The target was an FeS cluster biogenesis domain-containing protein from unclassified Dehalococcoidia, possibly just one domain of it. Its site spanned a helix, the loop that followed and neighbouring strands, and the binder was an antibody Fv.

Target sequence: MINVTEGAKKELERLLTTTVNWPEARLRLIDRGNGVLGMGVDIETPGDEIVEYEGKPVLVIEPRLANNQEGITLDVDETAGIVEIVIIEGARA

Starting Fv: VH: EVQLVESGGGLVQPGGSLRLSCAASGYTENADETNWVRQAPGKGLEWVGWIFETSRVTTYAADFKRRFTFSLDTSKSTAYLQMNSLRAEDTAVYYCAKPVLILGSGNYNILVWGQGTLVTVSS VL: DIQMTQSPSSLSASVGDRVTITCSASQDIDKYLNWYQQKPGKAPKVLIYFASKLQSGVPSRFSGSGSGTDFTLTISSLQPEDFATYYCQQRSSPLSTFGQGTKVEIK

At the start, the heavy chain covered M39–I43 and both chains met the T18–P23 loop. Binder residues are prefixed H: or L:, target residues have no prefix, and numbering is sequential along each chain. All structures and outcomes were computed, not measured.

## Step 1

L:S92Y had higher predicted affinity than the starting Fv and became the working design. This CDR-L3 serine had only grazed P23, whereas tyrosine lay against N21 and hydrogen-bonded to it through its own backbone. The pose also shifted, adding heavy-chain backbone bonds to L37 and M39, so the gain may have been partly indirect.

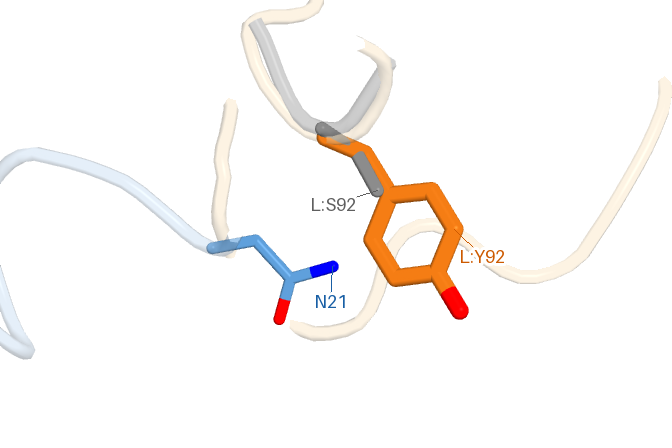
L:S92Y beside N21, with the old side chain gray, the new one orange and the target blue. Each close-up shows one of several predicted models, with close polar atoms joined by dashes; the description keeps to bonds found in a majority of the models.

## Step 2

With H:S105P, predicted binding held steady, and the working design stayed. Serine at this CDR-H3 position had no lasting contact, and proline merely brushed E84.

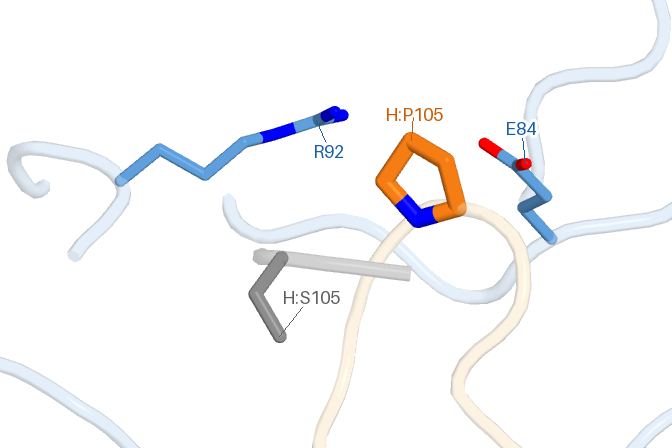
H:S105P with E84 and R92.

## Step 3

With H:T54Y/L101I/Y108R in place, modelled binding was about the same as for the working design, which was retained. In CDR-H2, H:Y54 added contact with I30 and a hydrogen bond to E62 but gave up threonine's backbone bond to D42. In CDR-H3, H:I101 traded a backbone bond with M39 for packing along M39–V41, while position 108 remained peripheral. The pose shifted, and gains and losses may have cancelled.

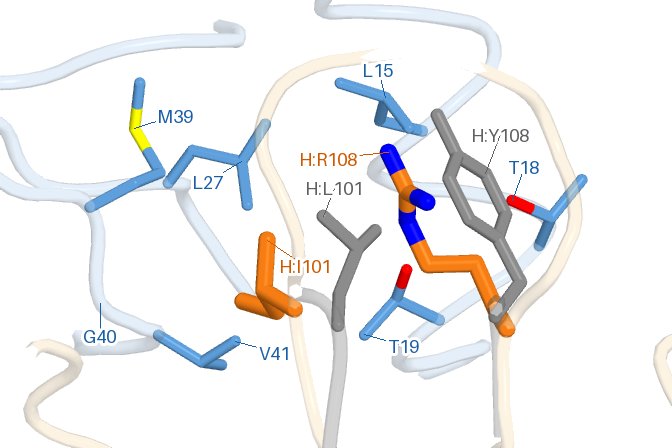
H:L101I/Y108R with L15, T19, L27 and M39–V41.

## Step 4

H:T54Y/P99I/L101I had far higher predicted affinity and became the working design. H:Y54 again reached I30 and E62, and H:I101 nestled against L27, M39 and V41. Proline 99 had skimmed R32, whereas isoleucine met T19. In the shifted pose, H:A31 formed a backbone bond with V41. Better nonpolar packing plausibly helped, but step 3 differed at both 99 and 108, so no single substitution could be credited.

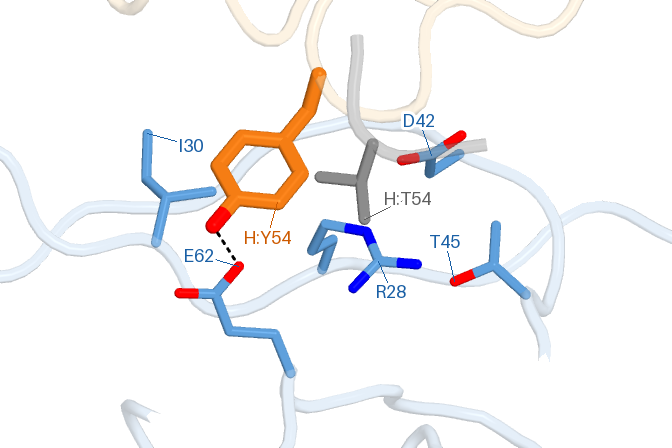
H:T54Y with R28, I30, D42 and E62.

## Step 5

With L:S93G, predicted binding weakened sharply, and the substitution was dropped. Serine had made no stable contact and glycine hardly reached W22, so local contacts did not explain the loss. A more flexible CDR-L3 may have unsettled the interface, since the distant H:A31–V41 bond disappeared.

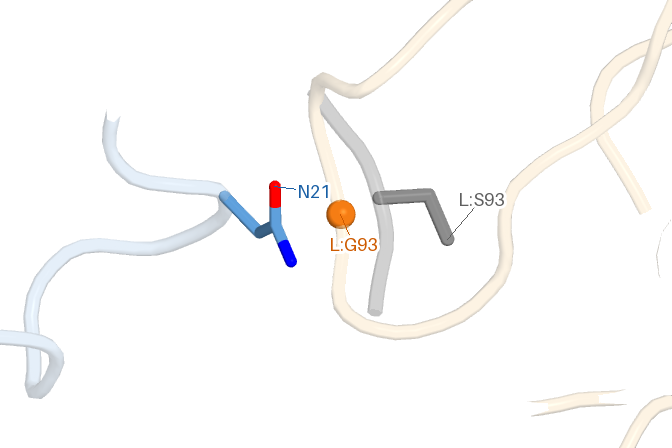
L:S93G near N21.

## Step 6

With H:Y54F and L:N34L/K53S/R91K in place, modelled binding was far weaker, and the set was discarded. Phenylalanine, lacking the hydroxyl, lost the E62 bond and also left I30. The light chain gave up hydrogen bonds from L:N34 and L:R91 to N21 and from L:K53 to T17. Losing these polar partners probably mattered, though their individual shares were unknown.

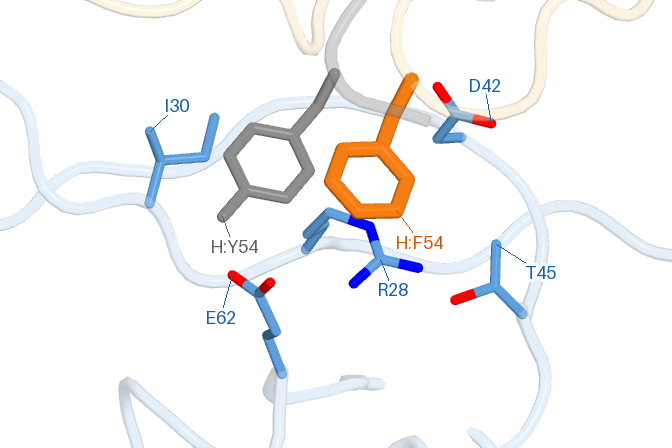
H:Y54F with R28, I30, D42, T45 and E62.

## Step 7

H:Y27F/Y54L/L111I with L:Y92F had much lower predicted affinity and was not kept. H:L54 preserved contact with R28 and I30 but could not hydrogen-bond to E62, and H:I111 lost leucine's contact with T19. Position 27 stayed off the target, and L:F92 met P23 as tyrosine had, making positions 54 and 111 the likelier causes.

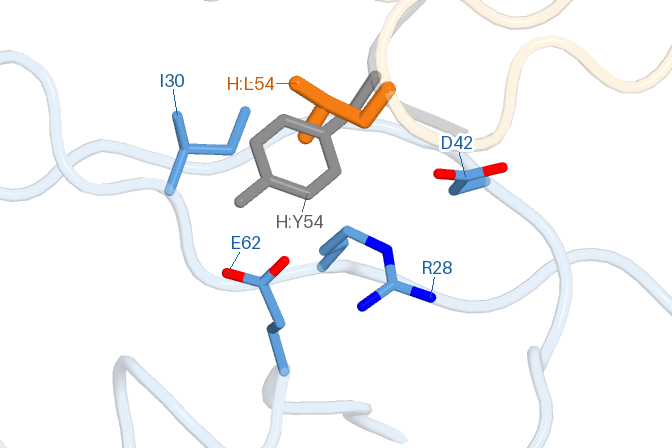
H:Y54L with R28, I30 and E62.

## Step 8

With H:S105P/Y108R/N109A and L:D30N, predicted binding improved, giving a new working design. H:P105 now rested on E84. H:R108 surrendered tyrosine's E11 bond and most of its packing, and H:A109 replaced asparagine's bonds to T18 and T19 with a backbone bond to T19. Position L:30 made no contact. Meanwhile, H:G106 bonded to the V83 backbone and H:N107 to E11, suggesting that CDR-H3 as a whole had settled into a better fit.

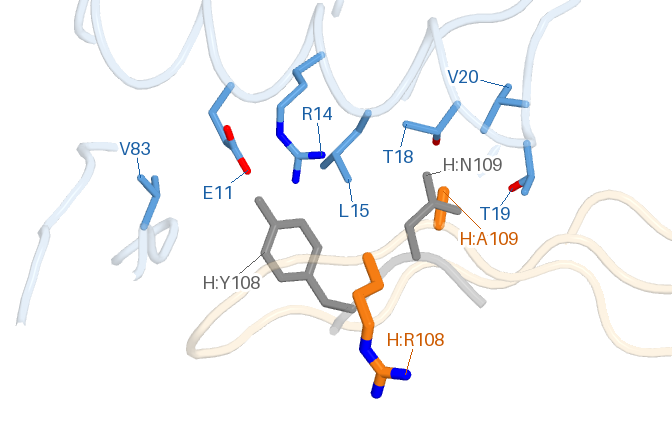
H:Y108R/N109A with E11, L15, T18 and T19.

## Step 9

With L:S52N in place, modelled binding matched the working design, which remained unchanged. Neither residue at this CDR-L2 position engaged the target.

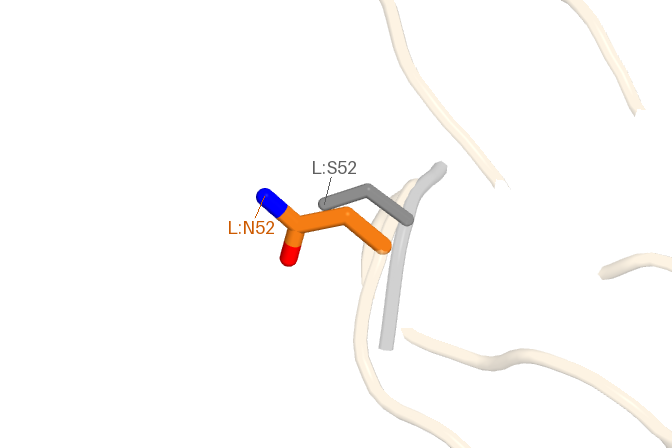
L:S52N, with no target residue close enough to draw.

## Step 10

L:L95R had similar predicted affinity and was not adopted. Neither leucine nor arginine made lasting contact from this CDR-L3 position, so the added charge apparently found no partner.

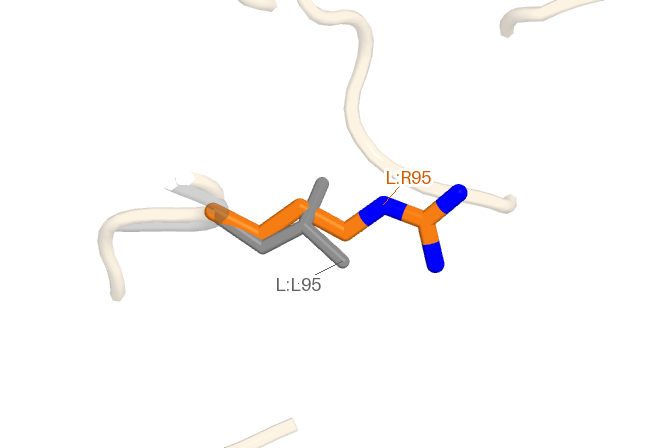
L:L95R, with no target residue within drawing range.

## Step 11

With H:P105Q/A109L and L:R91S, predicted binding weakened greatly, and the set was dropped. H:Q105 made a backbone bond to E84, while H:L109 leaned on T19 without alanine's backbone bond. The short L:S91 still bonded to V20 but lost arginine's bond to N21. H:I101 also left G40 and V41, so the damage may have spread across the site.

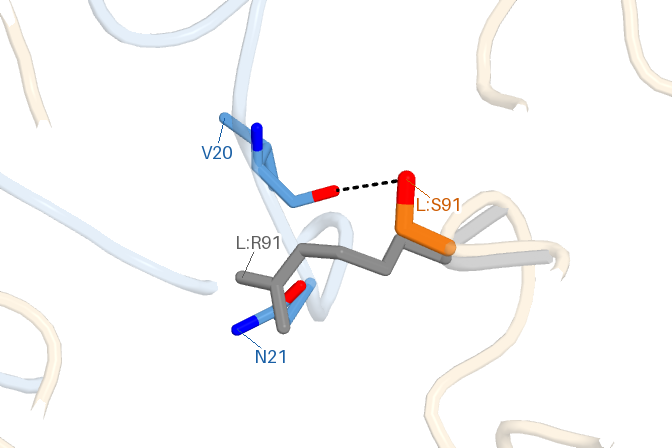
L:R91S with V20 and N21.

## Step 12

With H:N107L/A109N/I110S and L:R91W in place, modelled binding was far weaker, and the working design stood. H:L107 kept some packing but lost asparagine's bonds to E11, R14 and I85. H:N109 still bonded to T19, and H:S110 lost a marginal contact there. L:W91 covered T18–N21 without arginine's hydrogen bonds. Hydrophobic bulk seemed a poor substitute for polar pairing.

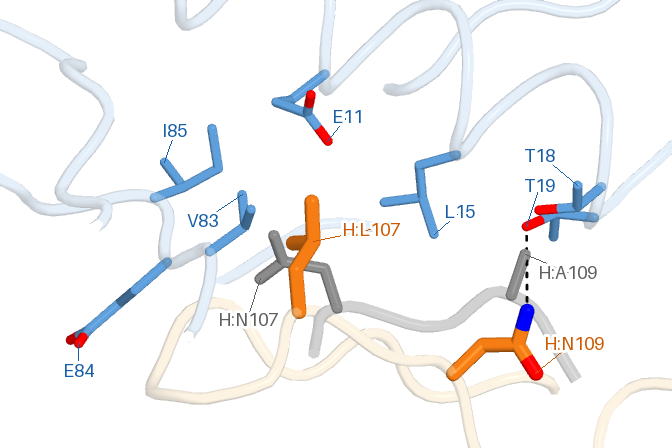
H:N107L/A109N with E11, L15, T19 and I85.

## Step 13

H:E29Y left predicted affinity about level and was not carried forward. This CDR-H1 glutamate had formed a salt bridge with R32, which tyrosine only grazed. New contacts from H:T28 to R32 and H:N30 to M39 may have compensated.

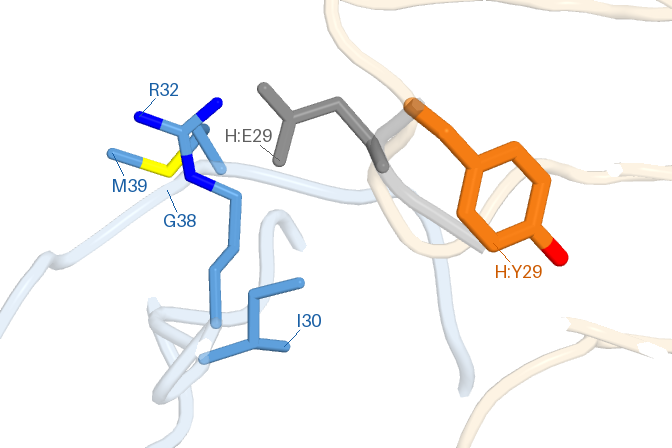
H:E29Y with I30, R32 and M39.

## Step 14

With H:A31T/D32K and L:Y32K, predicted binding fell steeply, and the set was discarded. H:T31 lost alanine's contact with I30 and its backbone bond to V41. H:K32 reached I30 and D42, where aspartate had only brushed V41, but formed no salt bridge. L:K32 met T17 and N21 but abandoned W22 and P23, whose rings probably suited tyrosine better.

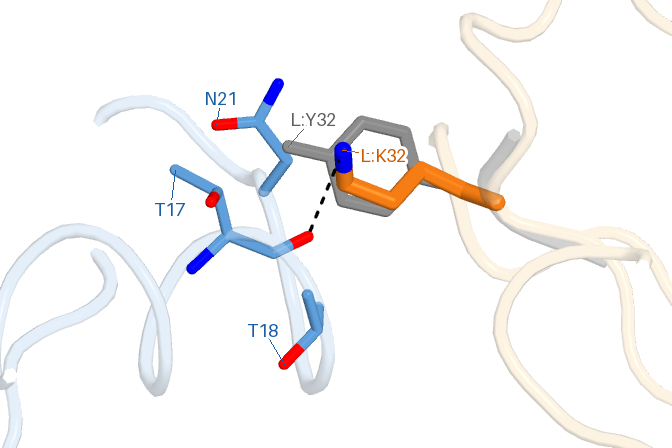
L:Y32K with T17, T18 and N21.

## Step 15

With H:F52I/L103S/G104N/L111R in place, modelled binding was much weaker, and the variant was set aside. H:I52 retained D42 but lost W22 and V41, H:S103 left M39, and H:R111 left T19. H:N104, like glycine, made only glancing contact. Stripping nonpolar contacts plausibly hurt, but the Fv took a different pose, obscuring individual effects.

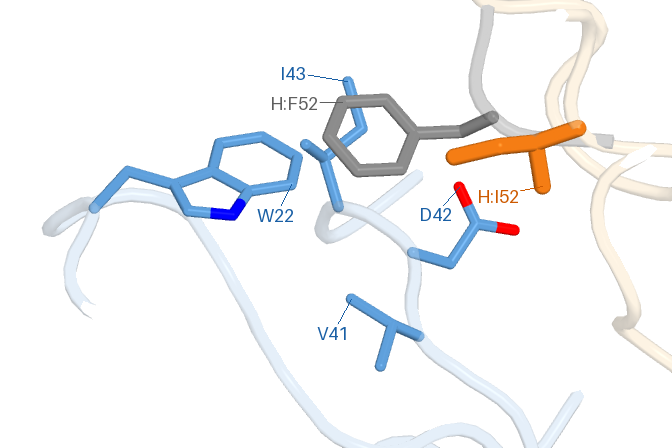
H:F52I with W22, V41 and D42.

## Step 16

H:E33F/F52W/L111H with L:Y49L had lower predicted affinity and was not kept. The larger rings extended packing, H:F33 to W22 and H:W52 to I43, and H:H111 exchanged packing on T19 for a bond to its backbone. However, the framework residue L:L49 lost T18, and hydrogen bonds from H:S55, H:A109 and L:K53 vanished, perhaps outweighing the gains.

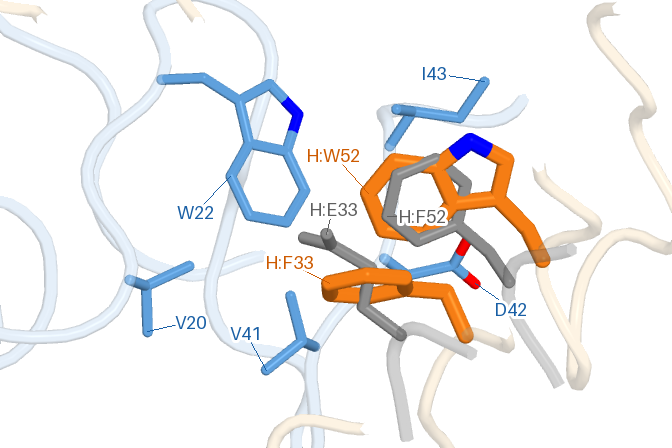
H:E33F/F52W with W22, V41, D42 and I43.

## Step 17

With H:E33Q/F52Y and L:L33M, predicted binding held steady, and the working design stayed. H:Y52 preserved phenylalanine's contacts, reached I43 and hydrogen-bonded to W22. H:Q33 added W22 to its V41 contact, while L:M33 lost a faint touch on N21. These conservative changes appeared to be tolerated without net benefit.

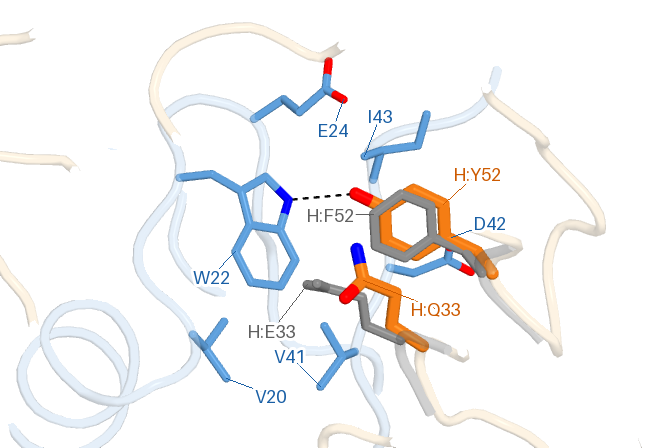
H:E33Q/F52Y with W22, V41, D42 and I43.

## Final design

The best design came from step 8 and carried H:T54Y/P99I/L101I/S105P/Y108R/N109A and L:D30N/S92Y. Its interface was confidently modelled, and its predicted binding was far stronger than at the start.

Final Fv: VH: EVQLVESGGGLVQPGGSLRLSCAASGYTENADETNWVRQAPGKGLEWVGWIFEYSRVTTYAADFKRRFTFSLDTSKSTAYLQMNSLRAEDTAVYYCAKIVIILGPGNRAILVWGQGTLVTVSS VL: DIQMTQSPSSLSASVGDRVTITCSASQDINKYLNWYQQKPGKAPKVLIYFASKLQSGVPSRFSGSGSGTDFTLTISSLQPEDFATYYCQQRYSPLSTFGQGTKVEIK

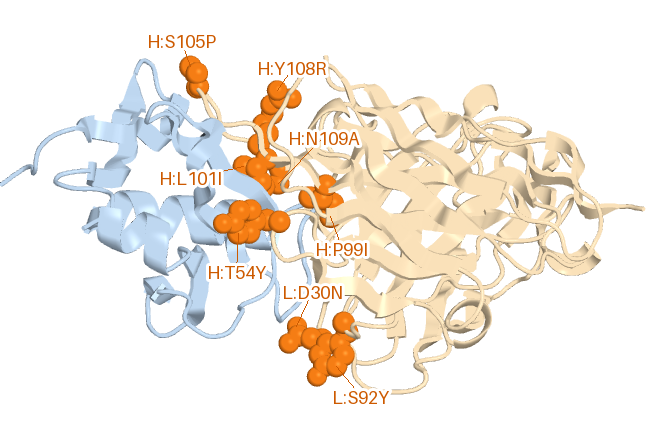
The final complex, with the target pale blue, the binder pale orange and side chains changed from the start as orange spheres.

## What the target wanted

The predictions favored nonpolar side chains at H:99, H:101, H:103 and H:111, against V20, L27, M39, V41 and T19. They favored phenylalanine or tyrosine at H:52 and tyrosine at L:32 around W22, tyrosine at L:92 beside P23, and tyrosine at H:54 to span R28 and I30 while bonding to E62.

The preferred polar partners were H:N107 at E11, R14 and I85, L:R91 and L:N34 at N21, and L:K53 at T17. Small residues at H:31, H:106 and H:109 accompanied backbone bonds to V41, V83 and T19. Most of these preferences were inferred from combined substitutions.

The models argued against replacing those polar partners with hydrophobic or shorter side chains, removing the aromatic rings around W22, and placing glycine at L:93. Single substitutions at L:52, L:95 and H:29 brought no predicted gain.